Target, a demethylase from Prevotellaceae: METVENEKGFRVLKIDRTELLSKTARFGAVGVCDRCGHTPHTGYYVAVLNYWLCPACFRNWYQDAEHYEEDLAYEEKKYRSYRKLFTSADQEEQE

Starting antibody Fv: VH: EVQLVESGGGLVQPGGSLRLSCAASGFTPSTNESHWVRQAPGKGLEWVGWINEFTGKTDYADSVKGRFTISADTSKNTAYLQMNSLRAEDTAVYYCARPYQARLYWGQGTLVTVSS VL: DIQMTQSPSSLSASVGDRVTITCRASQDIDDYLAWYQQKPGKAPKLLIYSADILRSGVPSRFSGSGSGTDFTLTISSLQPEDFATYYCQQAYDGSWTFGQGTKVEIK

Structure prediction before any mutation:
């Protein structure tokens, strides 16, 4: 997974479906876009939504999205929690 | 600046029908769900159901399944609650609520009275 | 269905008291828990979401804690304007469930 820089400053992670399933399936991940239900090869975790989105749904949301200061605490909390799922998976793989 | 306004409440006889509207202003078109919540006089809050406005998927509380239908018109930024086969226990203030990013907005409510 | 049980159903307290209200979920809901305040004749007002995040504009005397199944709303120093009914709400599985409410009366 890799961070996605953007002009609006959202916390976004690019995560391919294969990586998502291999590292988080034990936590119930099914690898579908949380908005439209499709199964893309490439997806984006958007922390302020707490969604993993296909590229089309991500672009559609991003086009009109505003980054509110009130949302920052929630976004950071969800971002940290989400990354921790991948860190836990990496630690289990190393053990 | 973001507002939700419910309308369409009123007095209706048992077995009747009523359609409620929830008009949103100040939202961007990227919102994807609308919820309905009701409160009977002197009682607590009860979730009625929701719609994913993007896919049209809906779900309902058991108390209203088969009688109530939620729909949305994204071009009008409006959600609807169609209530059929109304009963006295459906008497309540009906609120719409919409998540928008990390935030949750509520309307002011519209009263539905089901009485002979 | 996820059931939400609040305790107590009602309480009376004096201005300045510390008030705690608890909410228990019938299953693990992680941090997908919100707290609302409702005054008579008004729509519910969101106080806290994600279990412990205070909504902008809500006084800092309100706080939330918990995760999993047990959650607490605390008012550190009760004020006259805090007379209201408080609800917890889960948003874990797409449906919503509210607790039955806690009526706070100020002596």

The site spans helices and loops. The heavy chain meets target R35, C36, Y51, W61 and D64, and its CDR-H3 reaches target Y68 and the acidic E70 and D71. The light chain covers target Y74 and the basic K77 and K78. Binder residues are marked heavy or light, and numbering is sequential along each chain. All structures and outcomes are computed, with no experimental confirmation. Each mutant is made from the current lead, initially the starting design.

## Mutant 1

Q: Is heavy P29W/light S56V predicted to be deleterious to binding?

A: No, it is neutral, and the current lead stays. Heavy P29 rests against target D64, whereas the larger tryptophan reaches target R35, N60 and W61 and hydrogen-bonds to N60. Light V56 touches target E70 as the serine does. The wider contact brings no clear predicted gain.

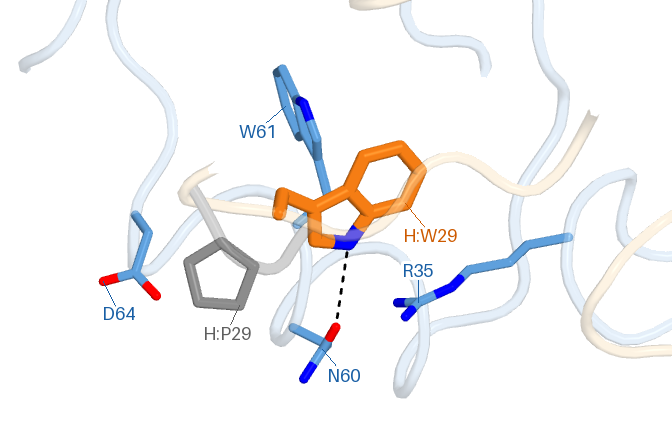
Heavy P29W with target R35, N60, W61 and D64, showing the old side chain in gray, the new in orange and target residues in blue. Each close-up shows one of several predicted models, with close polar atoms joined by dashes; the description keeps to bonds found in a majority of the models.

## Mutant 2

Q: Does heavy N32D/light D30S hurt predicted binding?

A: No, it is essentially unchanged, and neither substitution is kept. Heavy N32 lies against target Y51, while the aspartate only grazes target R35. Light position 30 has no stable contact either way. Heavy Q101 loses its hydrogen bond to target W61, suggesting that this bond is dispensable.

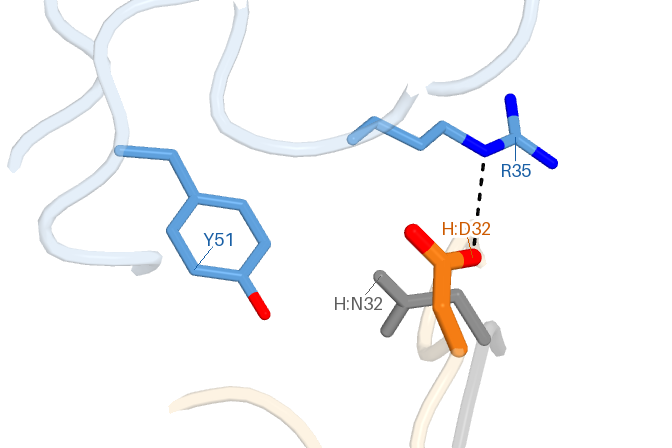
Heavy N32D with target R35 and Y51.

## Mutant 3

Q: Is heavy N32R/heavy F54K/light D31S a predicted upgrade?

A: No, a large downgrade, with no reliable pose. In the current lead, heavy N32 touches target Y51, heavy F54 touches target R35, and light D31 forms salt bridges with target K77 and K78. Added positive charge near R35 and loss of the acid facing the lysines are both plausible causes.

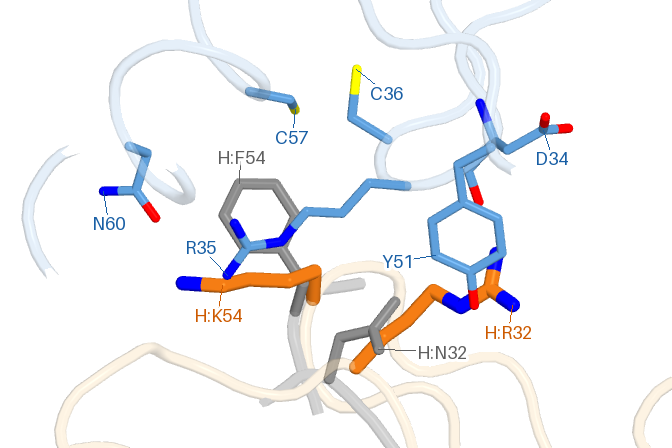
Heavy N32R/F54K laid onto the earlier pose, with target D34, R35, C36, Y51, C57 and N60.

## Mutant 4

Q: Is heavy T55K/A102W predicted to be deleterious?

A: Yes, deleterious. Heavy T55 sits against target C36, but the lysine merely brushes target D34. Heavy W102 keeps the alanine's contacts with target D71 and Y74, adding target V48 and a hydrogen bond to D71. Contacts with target W61 and D64 are lost elsewhere, so the bulky ring may shift the heavy chain, though its effect is not isolated.

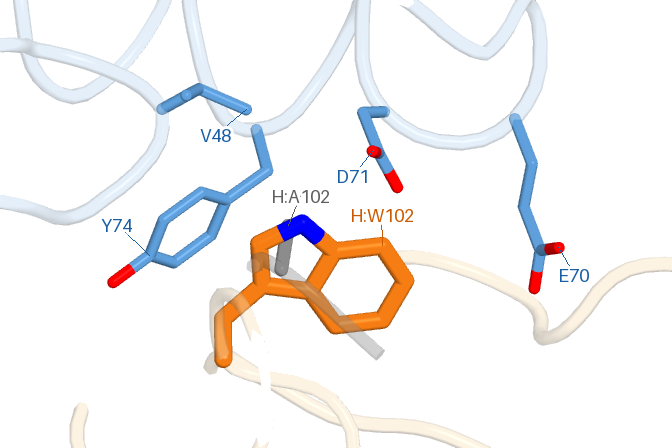
Heavy A102W with target V48, E70, D71 and Y74.

## Mutant 5

Q: Does heavy A102N/light S50W hurt predicted binding?

A: Yes, badly, and the complex cannot be modelled with confidence. Heavy A102 and light S50 both fit against target Y74, and the serine also hydrogen-bonds to target K77. There may be too little room for this larger pair.

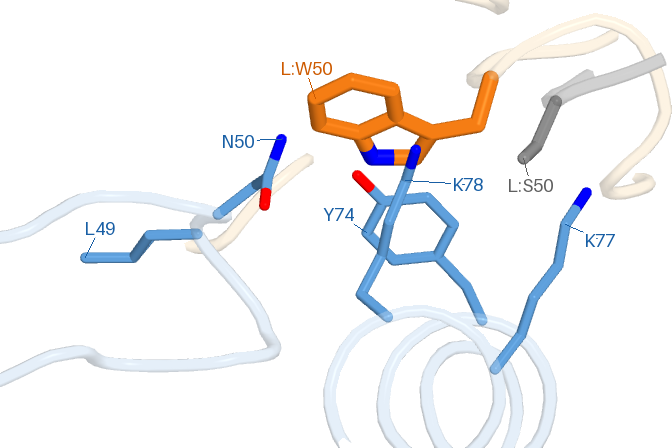
Light S50W with target L49, N50, Y74, K77 and K78.

## Mutant 6

Q: Is heavy R103W/light R55N/light S56R a predicted upgrade?

A: No, a steep downgrade that leaves the binder's placement uncertain. In the current lead, heavy R103 and light R55 form salt bridges with target E70, which light S56 also touches. Removing both arginines probably deprives that acid of its partners, and the new arginine does not rescue the mutant.

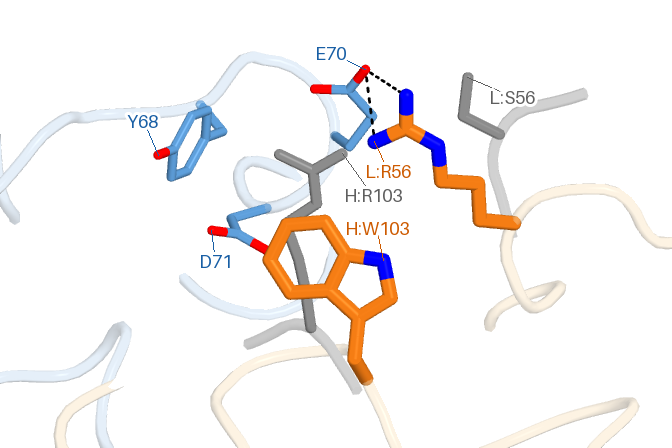
Heavy R103W/light S56R with target Y68, E70 and D71.

## Mutant 7

Q: Is heavy P29D/T55N predicted to be deleterious?

A: No; it is advantageous and becomes the current lead. Heavy position 55 goes from resting on target C36 to hydrogen-bonding with the backbone of target R35, a role that suits an amide. Heavy D29 trades the proline's contact with target D64 for a glancing one with target W61. Heavy Q101 settles against target V48 and Y68 but loses hydrogen bonds to target W61 and D71. The backbone bond may contribute, though neither substitution is tested alone.

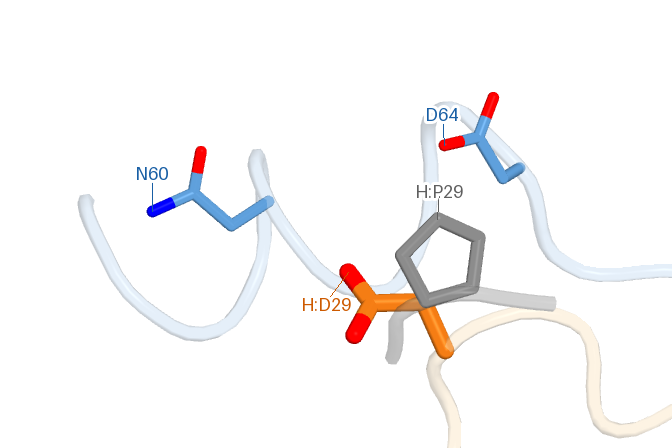
Heavy P29D with target N60 and D64.

## Mutant 8

Q: Does light Y49G/I53M hurt predicted binding?

A: Yes, severely, and no dependable pose emerges. Light Y49, a framework residue, lies against target Y74, while light I53 covers target A73 and Y74. Glycine removes a side chain and methionine replaces a branched one with a flexible one, which probably loosens the fit on this helix.

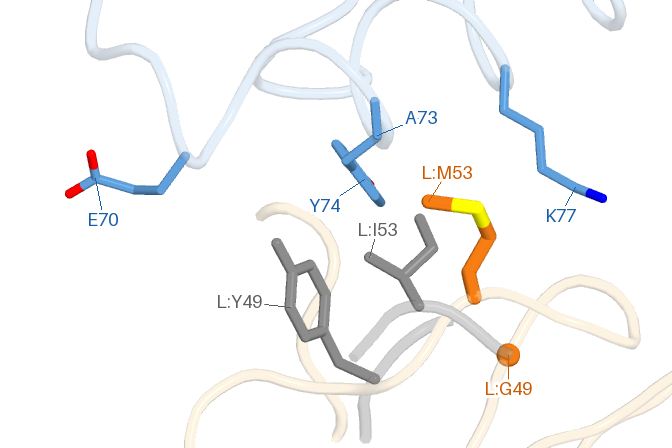
Light Y49G/I53M with target E70, A73, Y74 and K77.

## Mutant 9

Q: Is heavy N55W/light D31W a predicted upgrade?

A: No, a major downgrade, without a trustworthy pose. The substitutions remove the heavy-chain amide that bonds to the backbone of target R35 and the light-chain acid that pairs with target K77 and K78. Bulky, uncharged tryptophan seems a poor replacement for either.

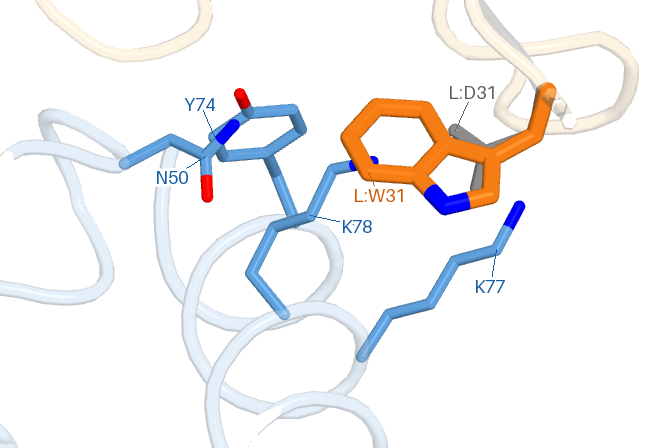
Light D31W laid onto the earlier pose, with target N50, Y74, K77 and K78.

## Mutant 10

Q: Is light Y49K/D93G predicted to be deleterious?

A: No; it is advantageous, and both substitutions enter the current lead. Light K49 preserves the tyrosine's contact with target Y74, so a ring is not required here. Lysine offers a long hydrocarbon stem, and its charge may suit nearby target E70. Light position 93 has no lasting contact before or after, but could act indirectly. Elsewhere, light R55 gains a salt bridge with target D71, and heavy N52 a hydrogen bond to the backbone of target D34.

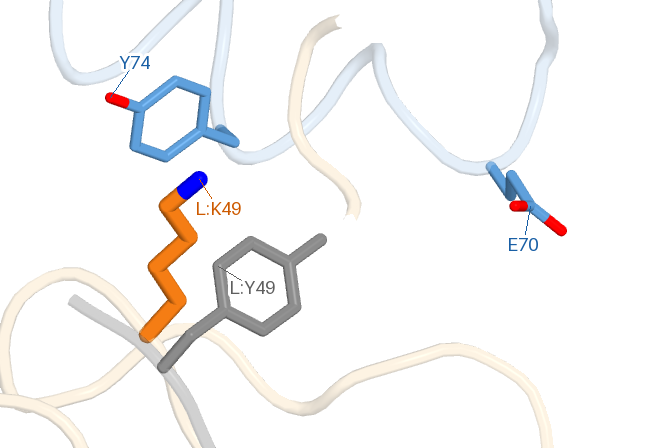
Light Y49K with target E70 and Y74.

## Mutant 11

Q: Does heavy S30D/P99E/L104E hurt predicted binding?

A: Yes, it hurts. Heavy S30 now hydrogen-bonds to target R35, and the aspartate makes a salt bridge instead. Heavy P99 and L104 have no stable target contact, and of their replacements only E99 grazes target Y51. Heavy D29, N52 and Y100 lose contacts with target W61, R35 and Y68, respectively. The glutamates may disturb the shape of CDR-H3.

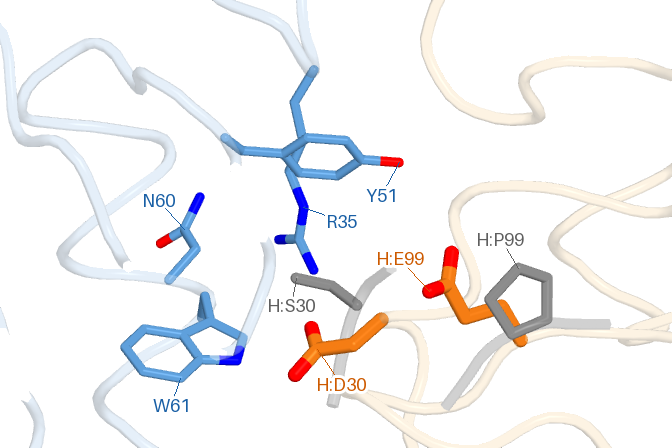
Heavy S30D/P99E with target R35, Y51, N60 and W61.

## Mutant 12

Q: Is heavy S30D/P99E a predicted upgrade?

A: No, a large downgrade. Heavy D30 loses the serine's bond to target R35, and heavy E99 again only skims target Y51. Heavy N32 gains a bond to R35, but heavy D29 leaves target W61 and heavy N52 leaves the R35 backbone. Keeping heavy L104 therefore does not rescue the pair.

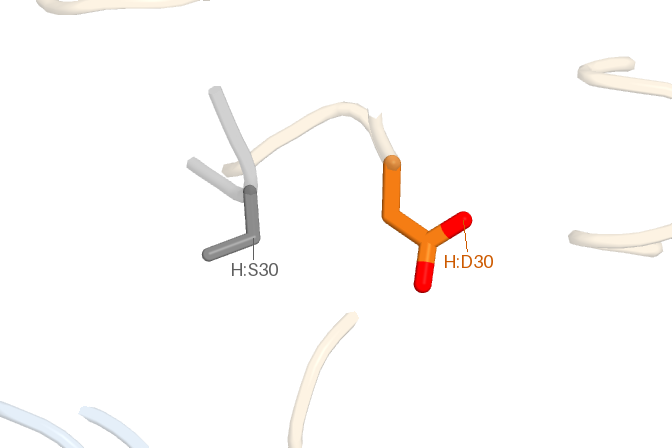
Heavy S30D, with the old binder laid onto the new pose and no target residue close enough to draw.

## Mutant 13

Q: Is heavy S30D/light D30N predicted to be deleterious?

A: Yes, strongly. The hydrogen bond from heavy position 30 to target R35 fades to a faint touch, while light position 30 still has no steady partner. Heavy A102 gains contact with target V48, but heavy D29 loses target W61 and heavy N52 loses the backbone of target D34. In this setting, the added aspartate may unsettle its neighbours.

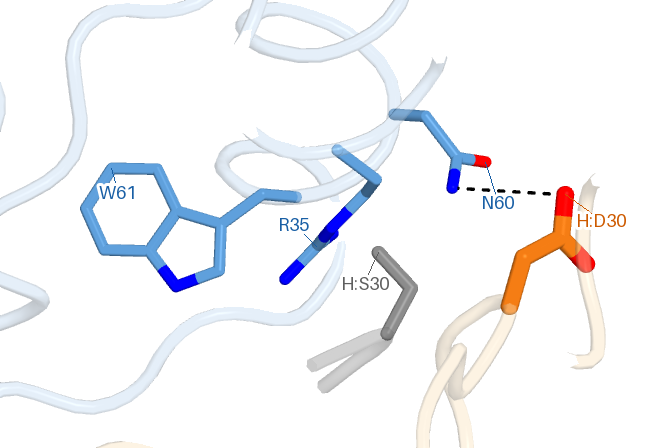
Heavy S30D with target R35, N60 and W61.

## Mutant 14

Q: Does light K49D/S50T hurt predicted binding?

A: Yes, greatly. Light D49 still touches target Y74 but places a negative charge near the target's acidic patch. Light S50 contacts Y74 and hydrogen-bonds to target K77 and K78, whereas threonine only leans on K77. Some heavy-chain contacts also disappear. Repulsion, crowding by the added methyl group, or both could be responsible.

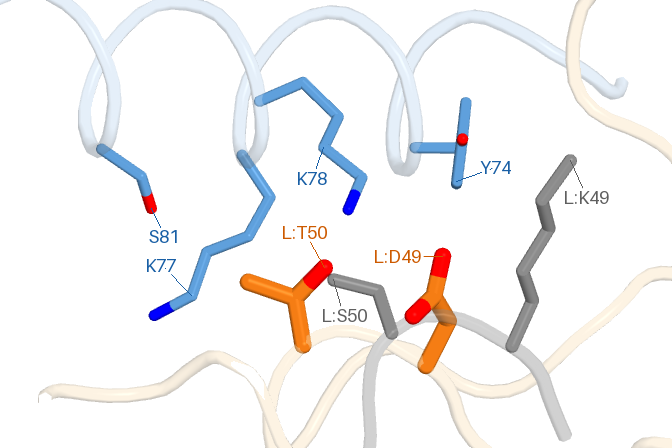
Light K49D/S50T with target Y74, K77, K78 and S81.

## Mutant 15

Q: Is heavy R103Y/light S56K/light Y92L a predicted upgrade?

A: No, a sharp downgrade. Heavy Y103 touches target E70 and D71 and bonds to the E70 backbone, but it cannot reproduce the arginine's salt bridges to those acids. Light K56 stays against E70, and light L92 loses the tyrosine's marginal contact with target F27. Contacts with target D34, R35 and C36 are lost elsewhere. The missing salt bridges are a likely cause, though not an isolated one.

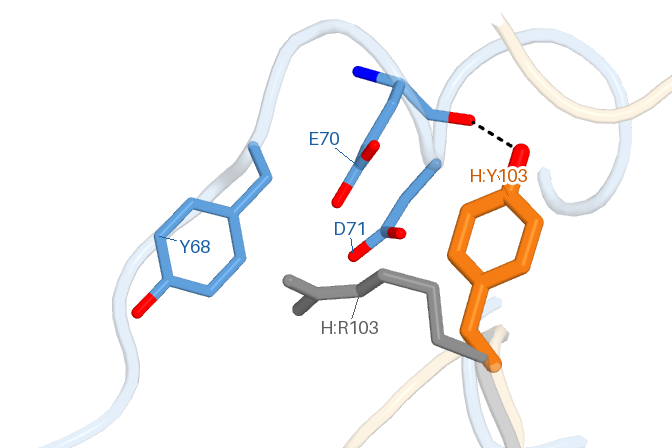
Heavy R103Y with target Y68, E70 and D71.

## Mutant 16

Q: Is heavy F54L/light Y32S predicted to be deleterious?

A: Yes, highly so. Heavy L54 retains the phenylalanine's contacts with target R35 and C36. Light S32 loses the tyrosine's hydrogen bond to target N50, probably because serine is too short. Heavy D29 swaps target W61 for a salt bridge with R35, and heavy S30 loses its bond to that arginine. Either substitution could drive the decline.

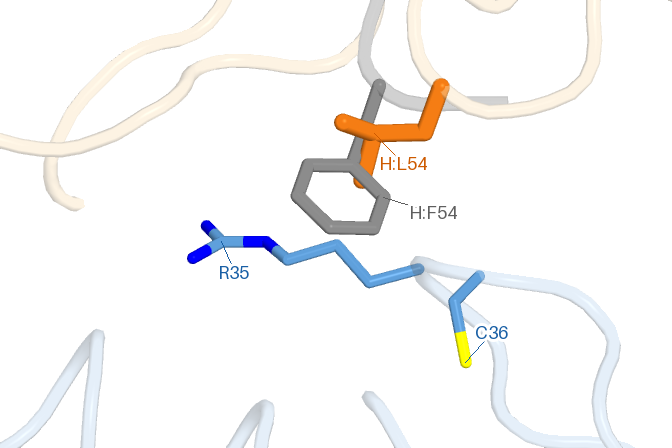
Heavy F54L with target R35 and C36.

## Mutant 17

Q: Does heavy S30D/E53N/Y100Q hurt predicted binding?

A: No, it helps, and this mutant becomes the current lead. Heavy position 30 still hydrogen-bonds to target R35, now through the aspartate's backbone. Heavy position 53 has no stable contact either way, and heavy Q100 gives up the tyrosine's bond to target Y68. Heavy Q101 also leaves Y68, but heavy T28 now bonds to it and touches target E66, while heavy N32 gains a bond to R35.

Since heavy S30D also appears in losing mutants, its partners seem to matter. Removing the charge of heavy E53 may offset the new acid, or the smaller heavy Q100 may let CDR-H1 approach target Y68.

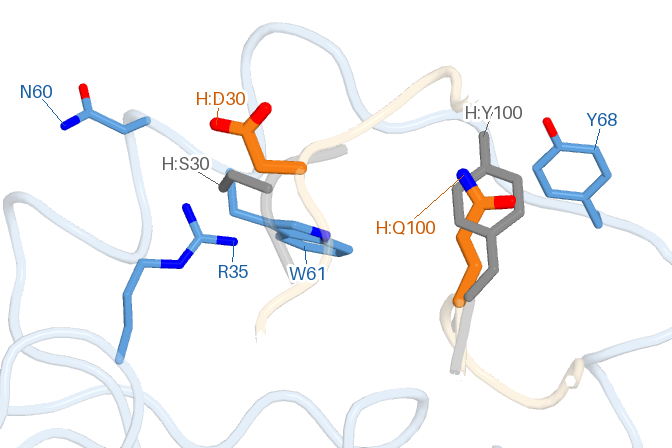
Heavy S30D/Y100Q with target R35, N60, W61 and Y68.

## Mutant 18

Q: Is heavy T28F/heavy R103Y/light D31T a predicted upgrade?

A: No, a large downgrade with no credible pose. It removes the heavy T28 hydroxyl by target Y68, the heavy R103 charge paired with target E70 and D71, and the light D31 charge paired with target K77 and K78. Any of these losses could contribute.

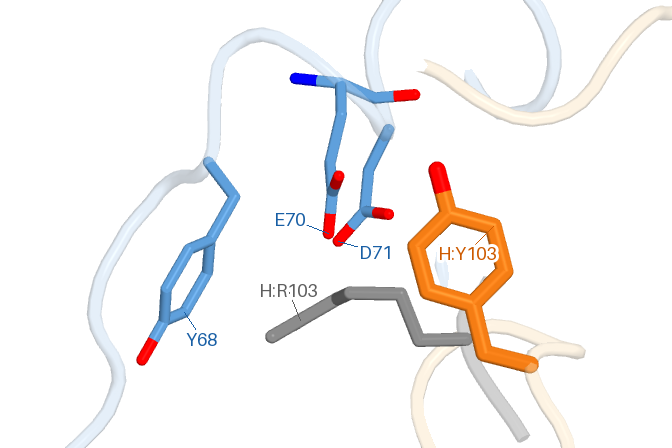
Heavy R103Y laid onto the earlier pose, with target Y68, E70 and D71.

## The final design

Mutant 17 is the best overall and is predicted to bind far better than the start. It carries heavy P29D/S30D/E53N/T55N/Y100Q and light Y49K/D93G, and its interface is modelled with confidence.

Final sequence: VH: EVQLVESGGGLVQPGGSLRLSCAASGFTDDTNESHWVRQAPGKGLEWVGWINNFNGKTDYADSVKGRFTISADTSKNTAYLQMNSLRAEDTAVYYCARPQQARLYWGQGTLVTVSS VL: DIQMTQSPSSLSASVGDRVTITCRASQDIDDYLAWYQQKPGKAPKLLIKSADILRSGVPSRFSGSGSGTDFTLTISSLQPEDFATYYCQQAYGGSWTFGQGTKVEIK

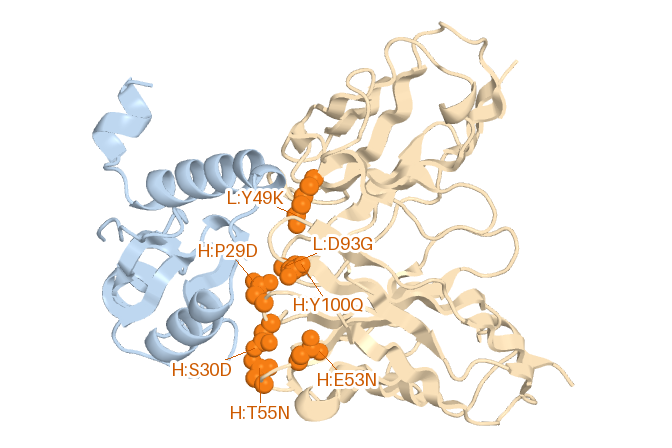
The final complex, with the target pale blue, the binder pale orange and side chains that differ from the start as orange spheres.

## What this target wants

The predictions favor matched charges along the target's helix: arginines at heavy 103 and light 55 for target E70 and D71, and aspartates at light 31 and 52 for the patch formed by target K77 and K78. Between them, target Y74 is best served by small residues at heavy 102 and light 50, isoleucine at light 53, and a long side chain such as lysine at light 49. Light Y32 supplies the reach to target N50.

At the target's D34 to C36 loop, the predictions favor asparagines at heavy 32, 52 and 55 that bond to the backbone, with heavy F54 against target R35. Short polar residues at heavy 28 and 29 engage target Y68 and W61.

They disfavor mutants that neutralize heavy R103 or light D31, enlarge heavy A102 or light S50, put glycine or an acid at light 49, or replace heavy P99 with glutamate. Every mutant combines substitutions, so these preferences are inferences, and a new contact is best weighed against what the rest of the interface loses.